# Substitutions in a minibinder against a DUF424 protein

The target was a DUF424 domain-containing protein from Methanomicrobiaceae. Its binding site consisted mostly of strands, with neighbouring loops and a short helical stretch.

Target sequence: MYLKIHRIPGTGGIVAVCDRDLLNRTLRHGEMEICVSETFYGTGEAGRDEVVKALKSAGNINLIGKQAVSVAIECGVLAEGAYILIDGVPHAQIYQA

Starting minibinder, 63 residues: MLRIVRENGKKIMYWEDYVFEILQIGLAPKEPDWIFYGVEDLKTGIVHMVKVHKKTLEVVRLN

Modelled complex:
């Protein structure tokens, strides 16, 4: 998985996670094109334990891919079924108000 | 007022006095009327999440 942490002073930041095979792909959802941007998700590979640690400290979480979503469900930050399919790919947004 | 344009191959969001580059577009199942944007503030280099209502164009910065 690719992991990038966008740090924001005074917050938990934004944690972006995507599956390895999705980076730089463009997915379609209706009329929208959703690019799995390496500027946002990064090129830094991370293991499951590193991803779990980042997810638990995040203020906002952005996930794309079956593996990324599955890890978030398994570690308890995302409820089962709380994701959408974009071009058959699981995607989830988690944020605290 | 919200304005999204392409400039030099980049998607730029102008909102109030902010100038953002759109890095990512997302959706949430519990909020089907909103589009979520990962944006970089071009003045500060800080990445934010914002959401935009599809019909009213209301903008909420989430962090």
């Amino acid at each position: 998985m690719y992991l990038k942490i966008h740090r924001i002073p005074g917050t938990g930041g934004i944690v972006a996670v995507c599956d390895r095979d999705l980076l730089n792909r463009t997915l379609r959802h209706g009329e929208m094109e959703i690019c799995v941007s390496e500027t946002f998700y990064g090129t830094g590979e991370a293991g499951r334990d590193e991803v779990v640690k980042a997810l638990k400290s995040a203020g906002n979480i952005n996930l794309i891919g079956k593996q990324a979503v599955s890890v978030a469900i398994e570690c308890g930050v995302l409820a089962e079924g709380a994701y959408i399919l974009i071009d058959g790919v699981p995607h989830a947004q988690i944020y605290q108000a | 007022m919200l304005r999204i344009v392409r400039e030099n191959g980049k998607k730029i969001m102008y909102w109030e006095d902010y100038v953002f580059e759109i890095l990512q577009i997302g959706l949430a199942p519990k909020e089907p009327d909103w589009i979520f944007y990962g944006v970089e503030d071009l003045k500060t280099g800080i990445v934010h999440m914002v959401k935009v209502h599809k019909k009213t164009l209301e903008v909420v910065r989430l962090n």

The binder met this site through its third, fourth and fifth strands and nearby loops. All structures and effects on binding described here were computed, not measured. Each variant was made from the current lead, the best design up to that point, and compared with it. Substitutions always refer to the binder.

## Q24N

Q24N, in the third strand, was predicted to boost binding and became the current lead. Glutamine had rested against target F40 and Y41. Asparagine, one methylene shorter, stayed against F40 and hydrogen-bonded to target Y41 and N62, while binder L23 gained a backbone hydrogen bond to target S37. The shorter amide may have let the strand settle more favorably.

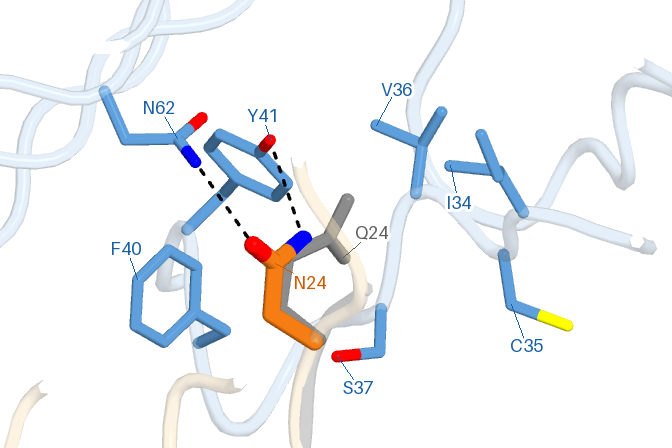
Q24N near target S37, F40, Y41 and N62, with the old side chain gray, the new one orange and target residues blue. Only one of the repeated predictions is pictured each time, with dashes for its possible hydrogen bonds; the text goes by what most predictions agree on, which may be fewer bonds.

## L27F

With L27F, in the loop after the third strand, the design was predicted to bind better, and the substitution was kept. Leucine had touched target H29, M32 and I84, with a backbone hydrogen bond to H91. Phenylalanine preserved these interactions and added close contact with target I34, I86 and H91, suggesting that its ring filled this largely hydrophobic pocket more completely.

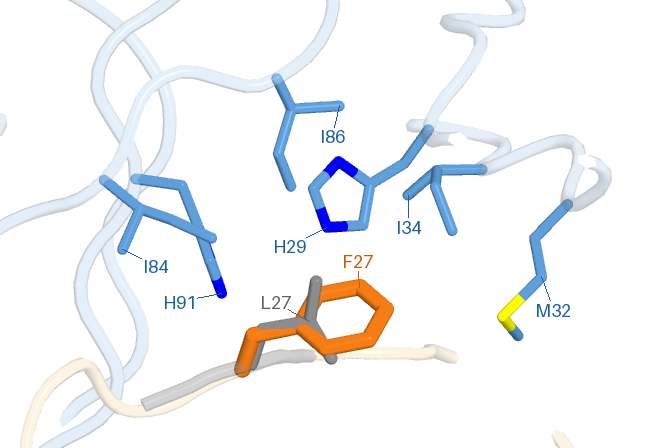
L27F among target H29, M32, I34, I84, I86 and H91.

## I46V

I46V, in the fifth strand, left predicted binding essentially unchanged and was not adopted. Isoleucine had only grazed target I8 and P9, and valine was similarly peripheral to R7 and I8. The missing methyl group apparently mattered little there.

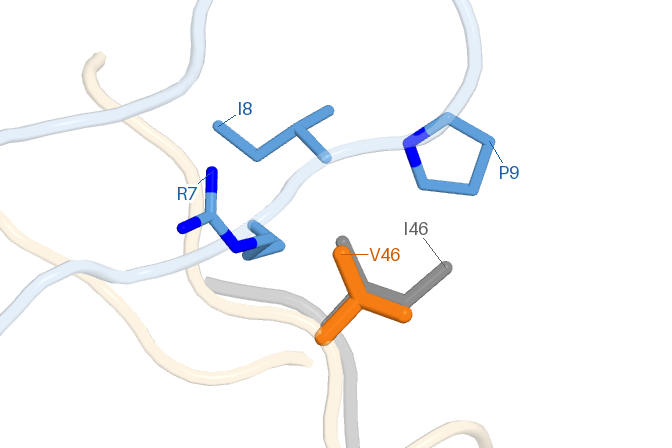
I46V beside target R7, I8 and P9.

## V47I

V47I, one position along, was predicted to diminish binding and was dropped. Both side chains lay against target H6, and binder L23 and A28 gained contacts with target T39 and Q93, respectively. These contacts did not explain the decline, although room for an extra methyl group may have been limited.

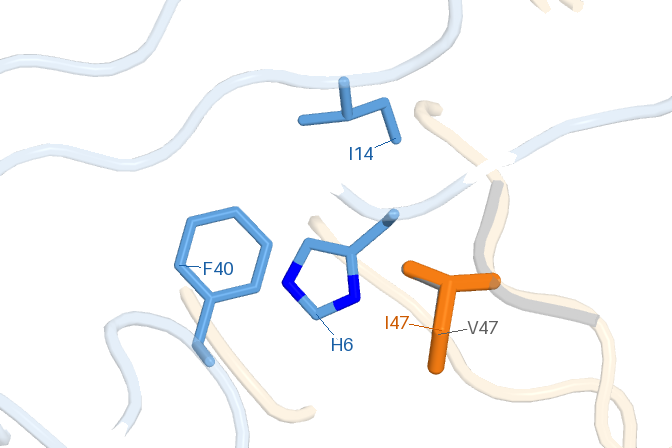
V47I near target H6, I14 and F40.

## F27Y

The F27Y variant was predicted to bind worse, so phenylalanine stayed. Tyrosine retained the backbone hydrogen bond to target H91 but no longer nestled against H91 or M32. Binder I35 also lost touch with target M32. The added hydroxyl probably suited the mostly nonpolar pocket poorly and shifted the ring.

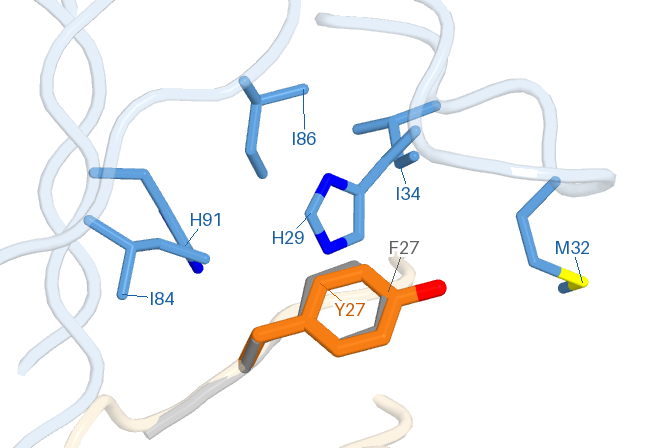
F27Y among target H29, M32, I34 and H91.

## P29A/N63T

The loop substitutions P29A/N63T were predicted to boost binding greatly, and both entered the current lead. Proline had contacted target Y83 and I84, whereas alanine sat against A82 and Y83. At the binder's C terminus, threonine touched target I8 as asparagine had. Binder N24 lost its hydrogen bond to target N62. Removing proline may have relaxed the loop, but the contacts did not account for so large a gain, and neither substitution was tested alone.

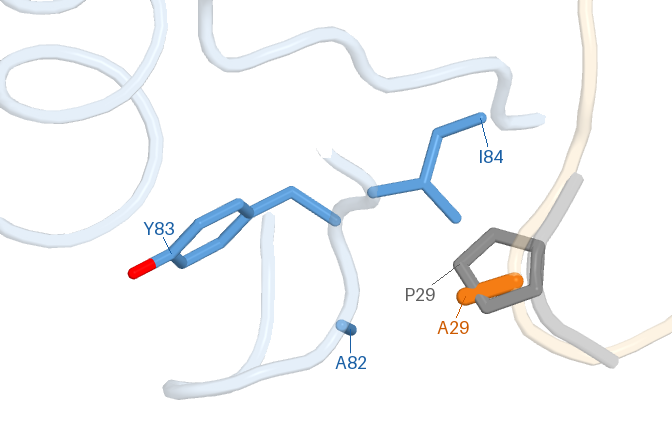
P29A beside target A82, Y83 and I84.

## I25K/L62E

Combining I25K/L62E gave a variant predicted to bind far worse, and it was discarded. In the third strand, isoleucine had leaned on target M32 and I34, while lysine only brushed E33, I34 and N62. Glutamate in the terminal loop kept leucine's contact with target Y95, but binder K51 lost its hydrogen bond to that tyrosine, and binder A29 parted from target Y83. Either new charge, or both, could have been responsible.

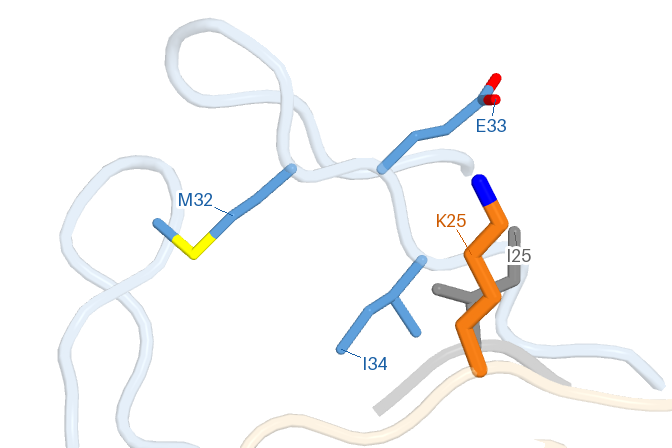
I25K near target M32, E33 and I34.

## E31Q/L62I

E31Q/L62I was predicted to diminish binding and was not carried forward. Binder E31, in a loop, had both rested against target Y95 and hydrogen-bonded to it, whereas glutamine scarcely reached it. Isoleucine at binder position 62 maintained leucine's contact with the same tyrosine. Losing the carboxylate's hydrogen bond was a plausible cause, though the paired change left this unresolved.

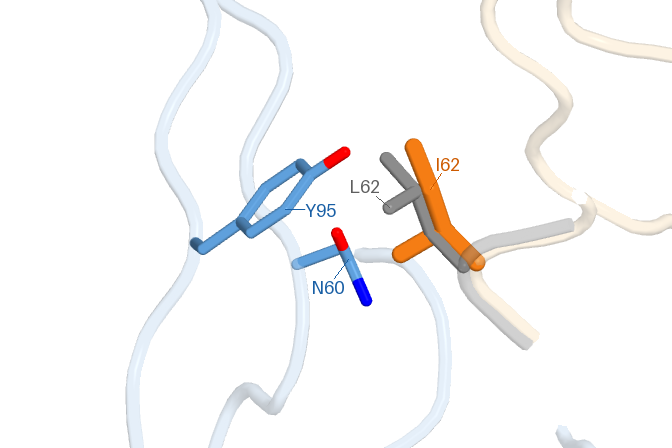
L62I beside target N60 and Y95.

## K51E

Reversing a fifth-strand charge with K51E was predicted to diminish binding, and lysine was retained. Its hydrogen bond to target Y95 disappeared, glutamate found no stable partner on the target, and binder M49 lost contact with target N60. The shorter, acidic side chain probably could not reproduce lysine's reach to the tyrosine.

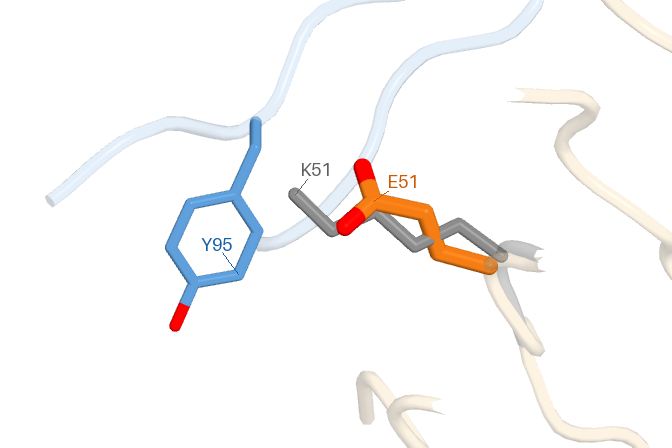
K51E with target Y95.

## I25V/G38E

The I25V/G38E variant was predicted to bind much worse and was set aside. Valine kept contact with target I34 but not M32. In the fourth strand, where glycine had hardly met target F40, glutamate lay against it and hydrogen-bonded to target N62.

Binder I46 and M49 also gained contacts, but the hydrogen bonds to target S37 and Y41 vanished, as did the close fit of binder F27 against target H91. The new contacts may have come at the cost of more useful ones, though neither substitution could be singled out.

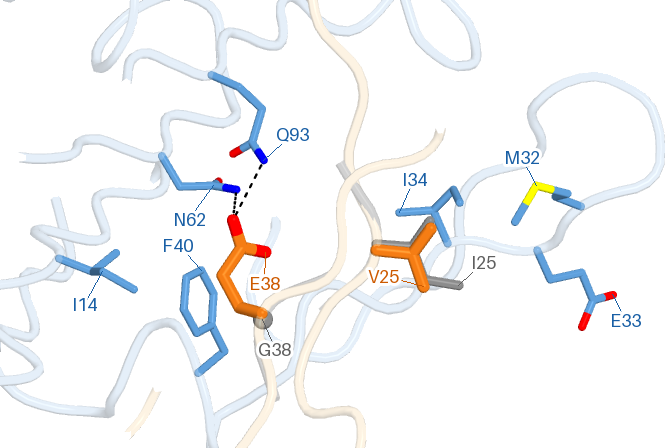
I25V/G38E near target M32, I34, F40 and N62.

## F27L/T63N

With F27L/T63N, which restored two starting residues, the design was predicted to bind worse, and the current lead stood. Leucine gave up the ring's contacts with target I34, I86 and H91, though the backbone hydrogen bond survived. Asparagine touched target T11 as well as I8. Binder I25 and I35 both lost target M32, and binder N24 no longer leaned on target Y41. A less filled pocket would agree with the earlier L27F result, but T63N may also have contributed.

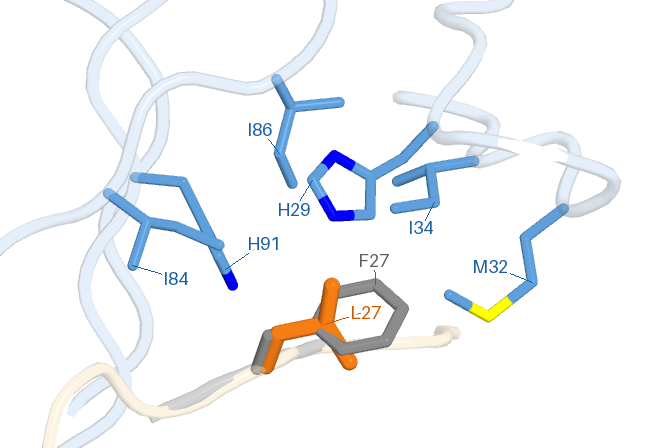
F27L among target M32, I34, I84, I86 and H91.

## I25E

I25E made no appreciable difference to predicted binding, so isoleucine remained. Glutamate stayed against target M32, presumably through its methylene groups, while losing target I34. Position 25 therefore did not seem to require a hydrophobic residue, which cautioned against blaming it alone for either paired result.

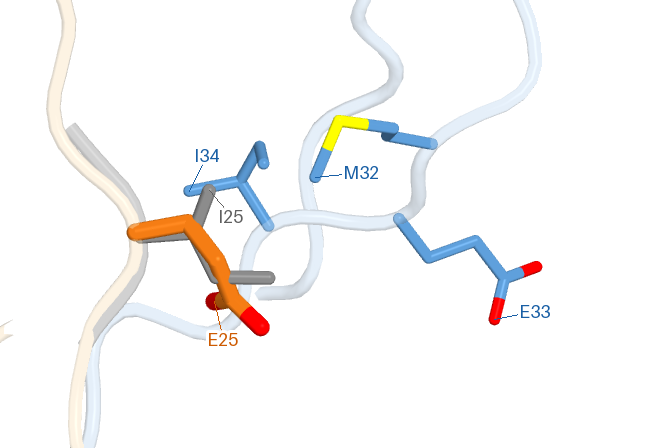
I25E beside target M32, E33 and I34.

## V47L

V47L was predicted to diminish binding sharply and was rejected. Leucine touched target H6 just as valine had. Elsewhere, binder L23 reached target T39, and binder N24 gained a hydrogen bond to target N62 while losing its close fit against Y41. The contacts did not explain the size of the drop, but together with V47I it suggested little tolerance for side chains larger than valine.

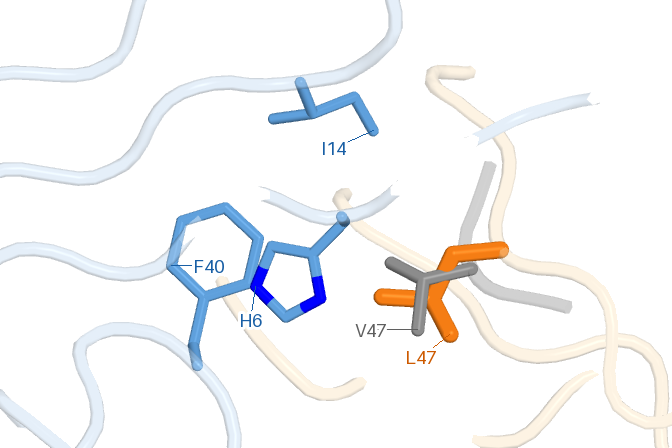
V47L near target H6, I14 and F40.

## T63W

With T63W at its C terminus, the design was predicted to bind far worse, and threonine was kept. Tryptophan preserved the contact with target I8 and added T11, so no lost contact accounted for the result. The bulky indole may have been hard to accommodate beside this target loop.

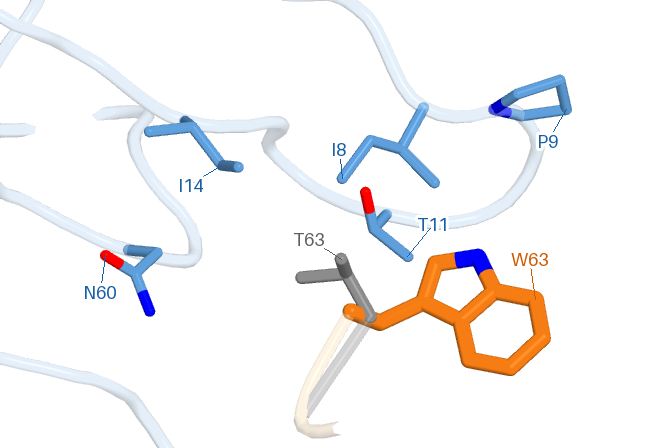
T63W beside target I8, P9 and T11.

## N24T

The N24T variant was predicted to bind worse and was not pursued. Threonine stayed against target F40 but left Y41, hydrogen-bonding instead to the backbone of target C35. Binder L23 lost its backbone bond to target S37. New contacts with target T39 and F40 from other binder residues apparently did not compensate.

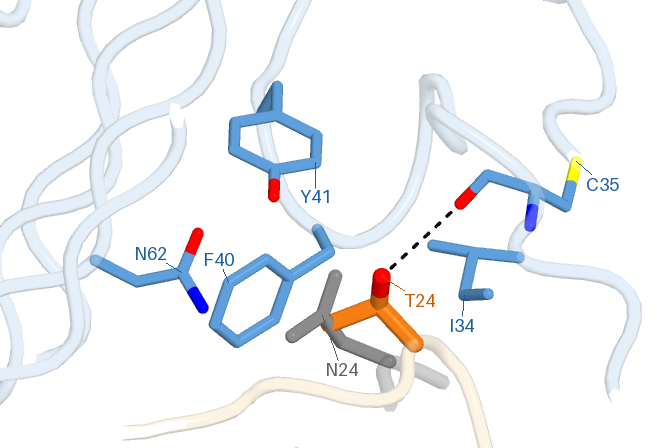
N24T near target C35, F40 and Y41.

## F27N

F27N was predicted to diminish binding severely, leaving the current lead in place. Asparagine hydrogen-bonded to target H29 and kept the backbone bond to H91, but of the ring's nonpolar contacts only target I84 remained. A small polar group probably left much of the hydrophobic pocket empty.

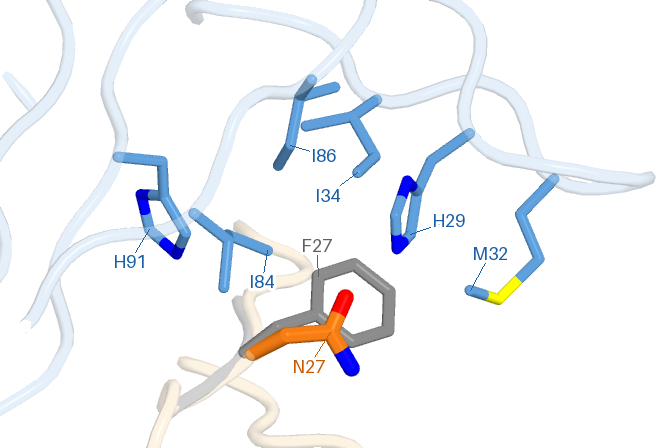
F27N among target H29, M32, I34, I84, I86 and H91.

## N24E

N24E gave a design predicted to bind much worse, and it was discarded. Like asparagine, glutamate touched target F40 and Y41 and hydrogen-bonded to Y41, so those interactions alone were seemingly insufficient. Binder F27 lost its close fit against target H91, while binder L23 and T63 gained contacts. The added length and negative charge may both have been unfavorable beside the aromatic pair.

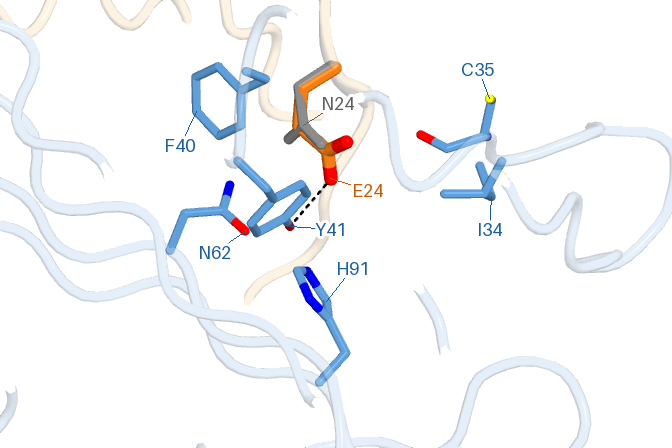
N24E near target F40, Y41, N62 and H91.

## N24Q

The reversion N24Q was predicted to diminish binding, so asparagine stayed. Glutamine still lay against target F40 and Y41, but hydrogen-bonded to the backbone of target C35 and S37 instead of to Y41. Binder I25 and I35 lost contact with target I34 and M32, respectively. As in the first variant, the shorter amide appeared to fit better.

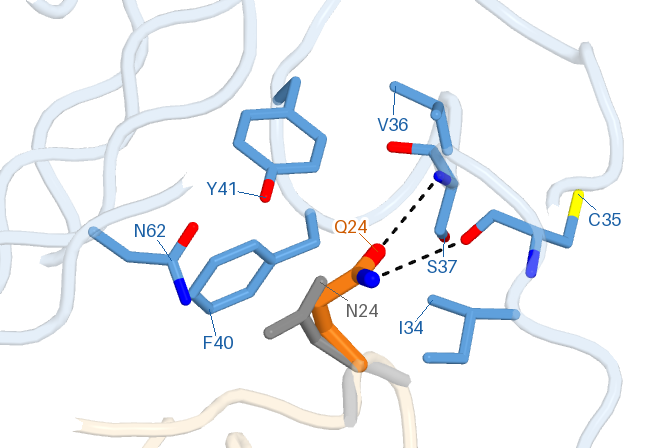
N24Q near target C35, S37, F40 and Y41.

## Q24N/L27F/P29A/N63T

The best design overall carried Q24N/L27F/P29A/N63T. It was predicted to bind far better than the starting minibinder, and its interface was modelled with confidence.

Final sequence: MLRIVRENGKKIMYWEDYVFEILNIGFAAKEPDWIFYGVEDLKTGIVHMVKVHKKTLEVVRLT

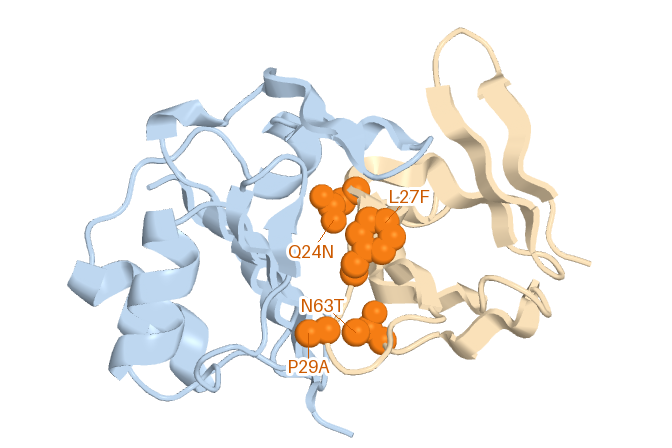
The final complex, with the target pale blue, the binder pale orange and the side chains of Q24N/L27F/P29A/N63T as orange spheres.

## What the predictions favored

The predictions favored phenylalanine at binder position 27, filling the pocket lined by target H29, M32, I34, I84, I86 and H91. At position 24 they favored asparagine, a short neutral amide lying against target F40 and hydrogen-bonding to Y41. Valine suited position 47 beside target H6, and binder A29 and T63 were favored as a pair. Around target Y95, the preferred arrangement kept hydrogen bonds from binder E31 and K51, with F36 and L62 providing nonpolar contact, although only K51 was tested alone.

The changes to avoid, on these predictions, were smaller or more polar residues at binder position 27, longer, acidic or β-branched ones at 24, extra bulk at 47, glutamate at 51 and tryptophan at 63. Positions 25 and 46 each tolerated the one substitution tried there in isolation. Added contacts alone were a poor guide, since several variants gained them and were still predicted to bind worse.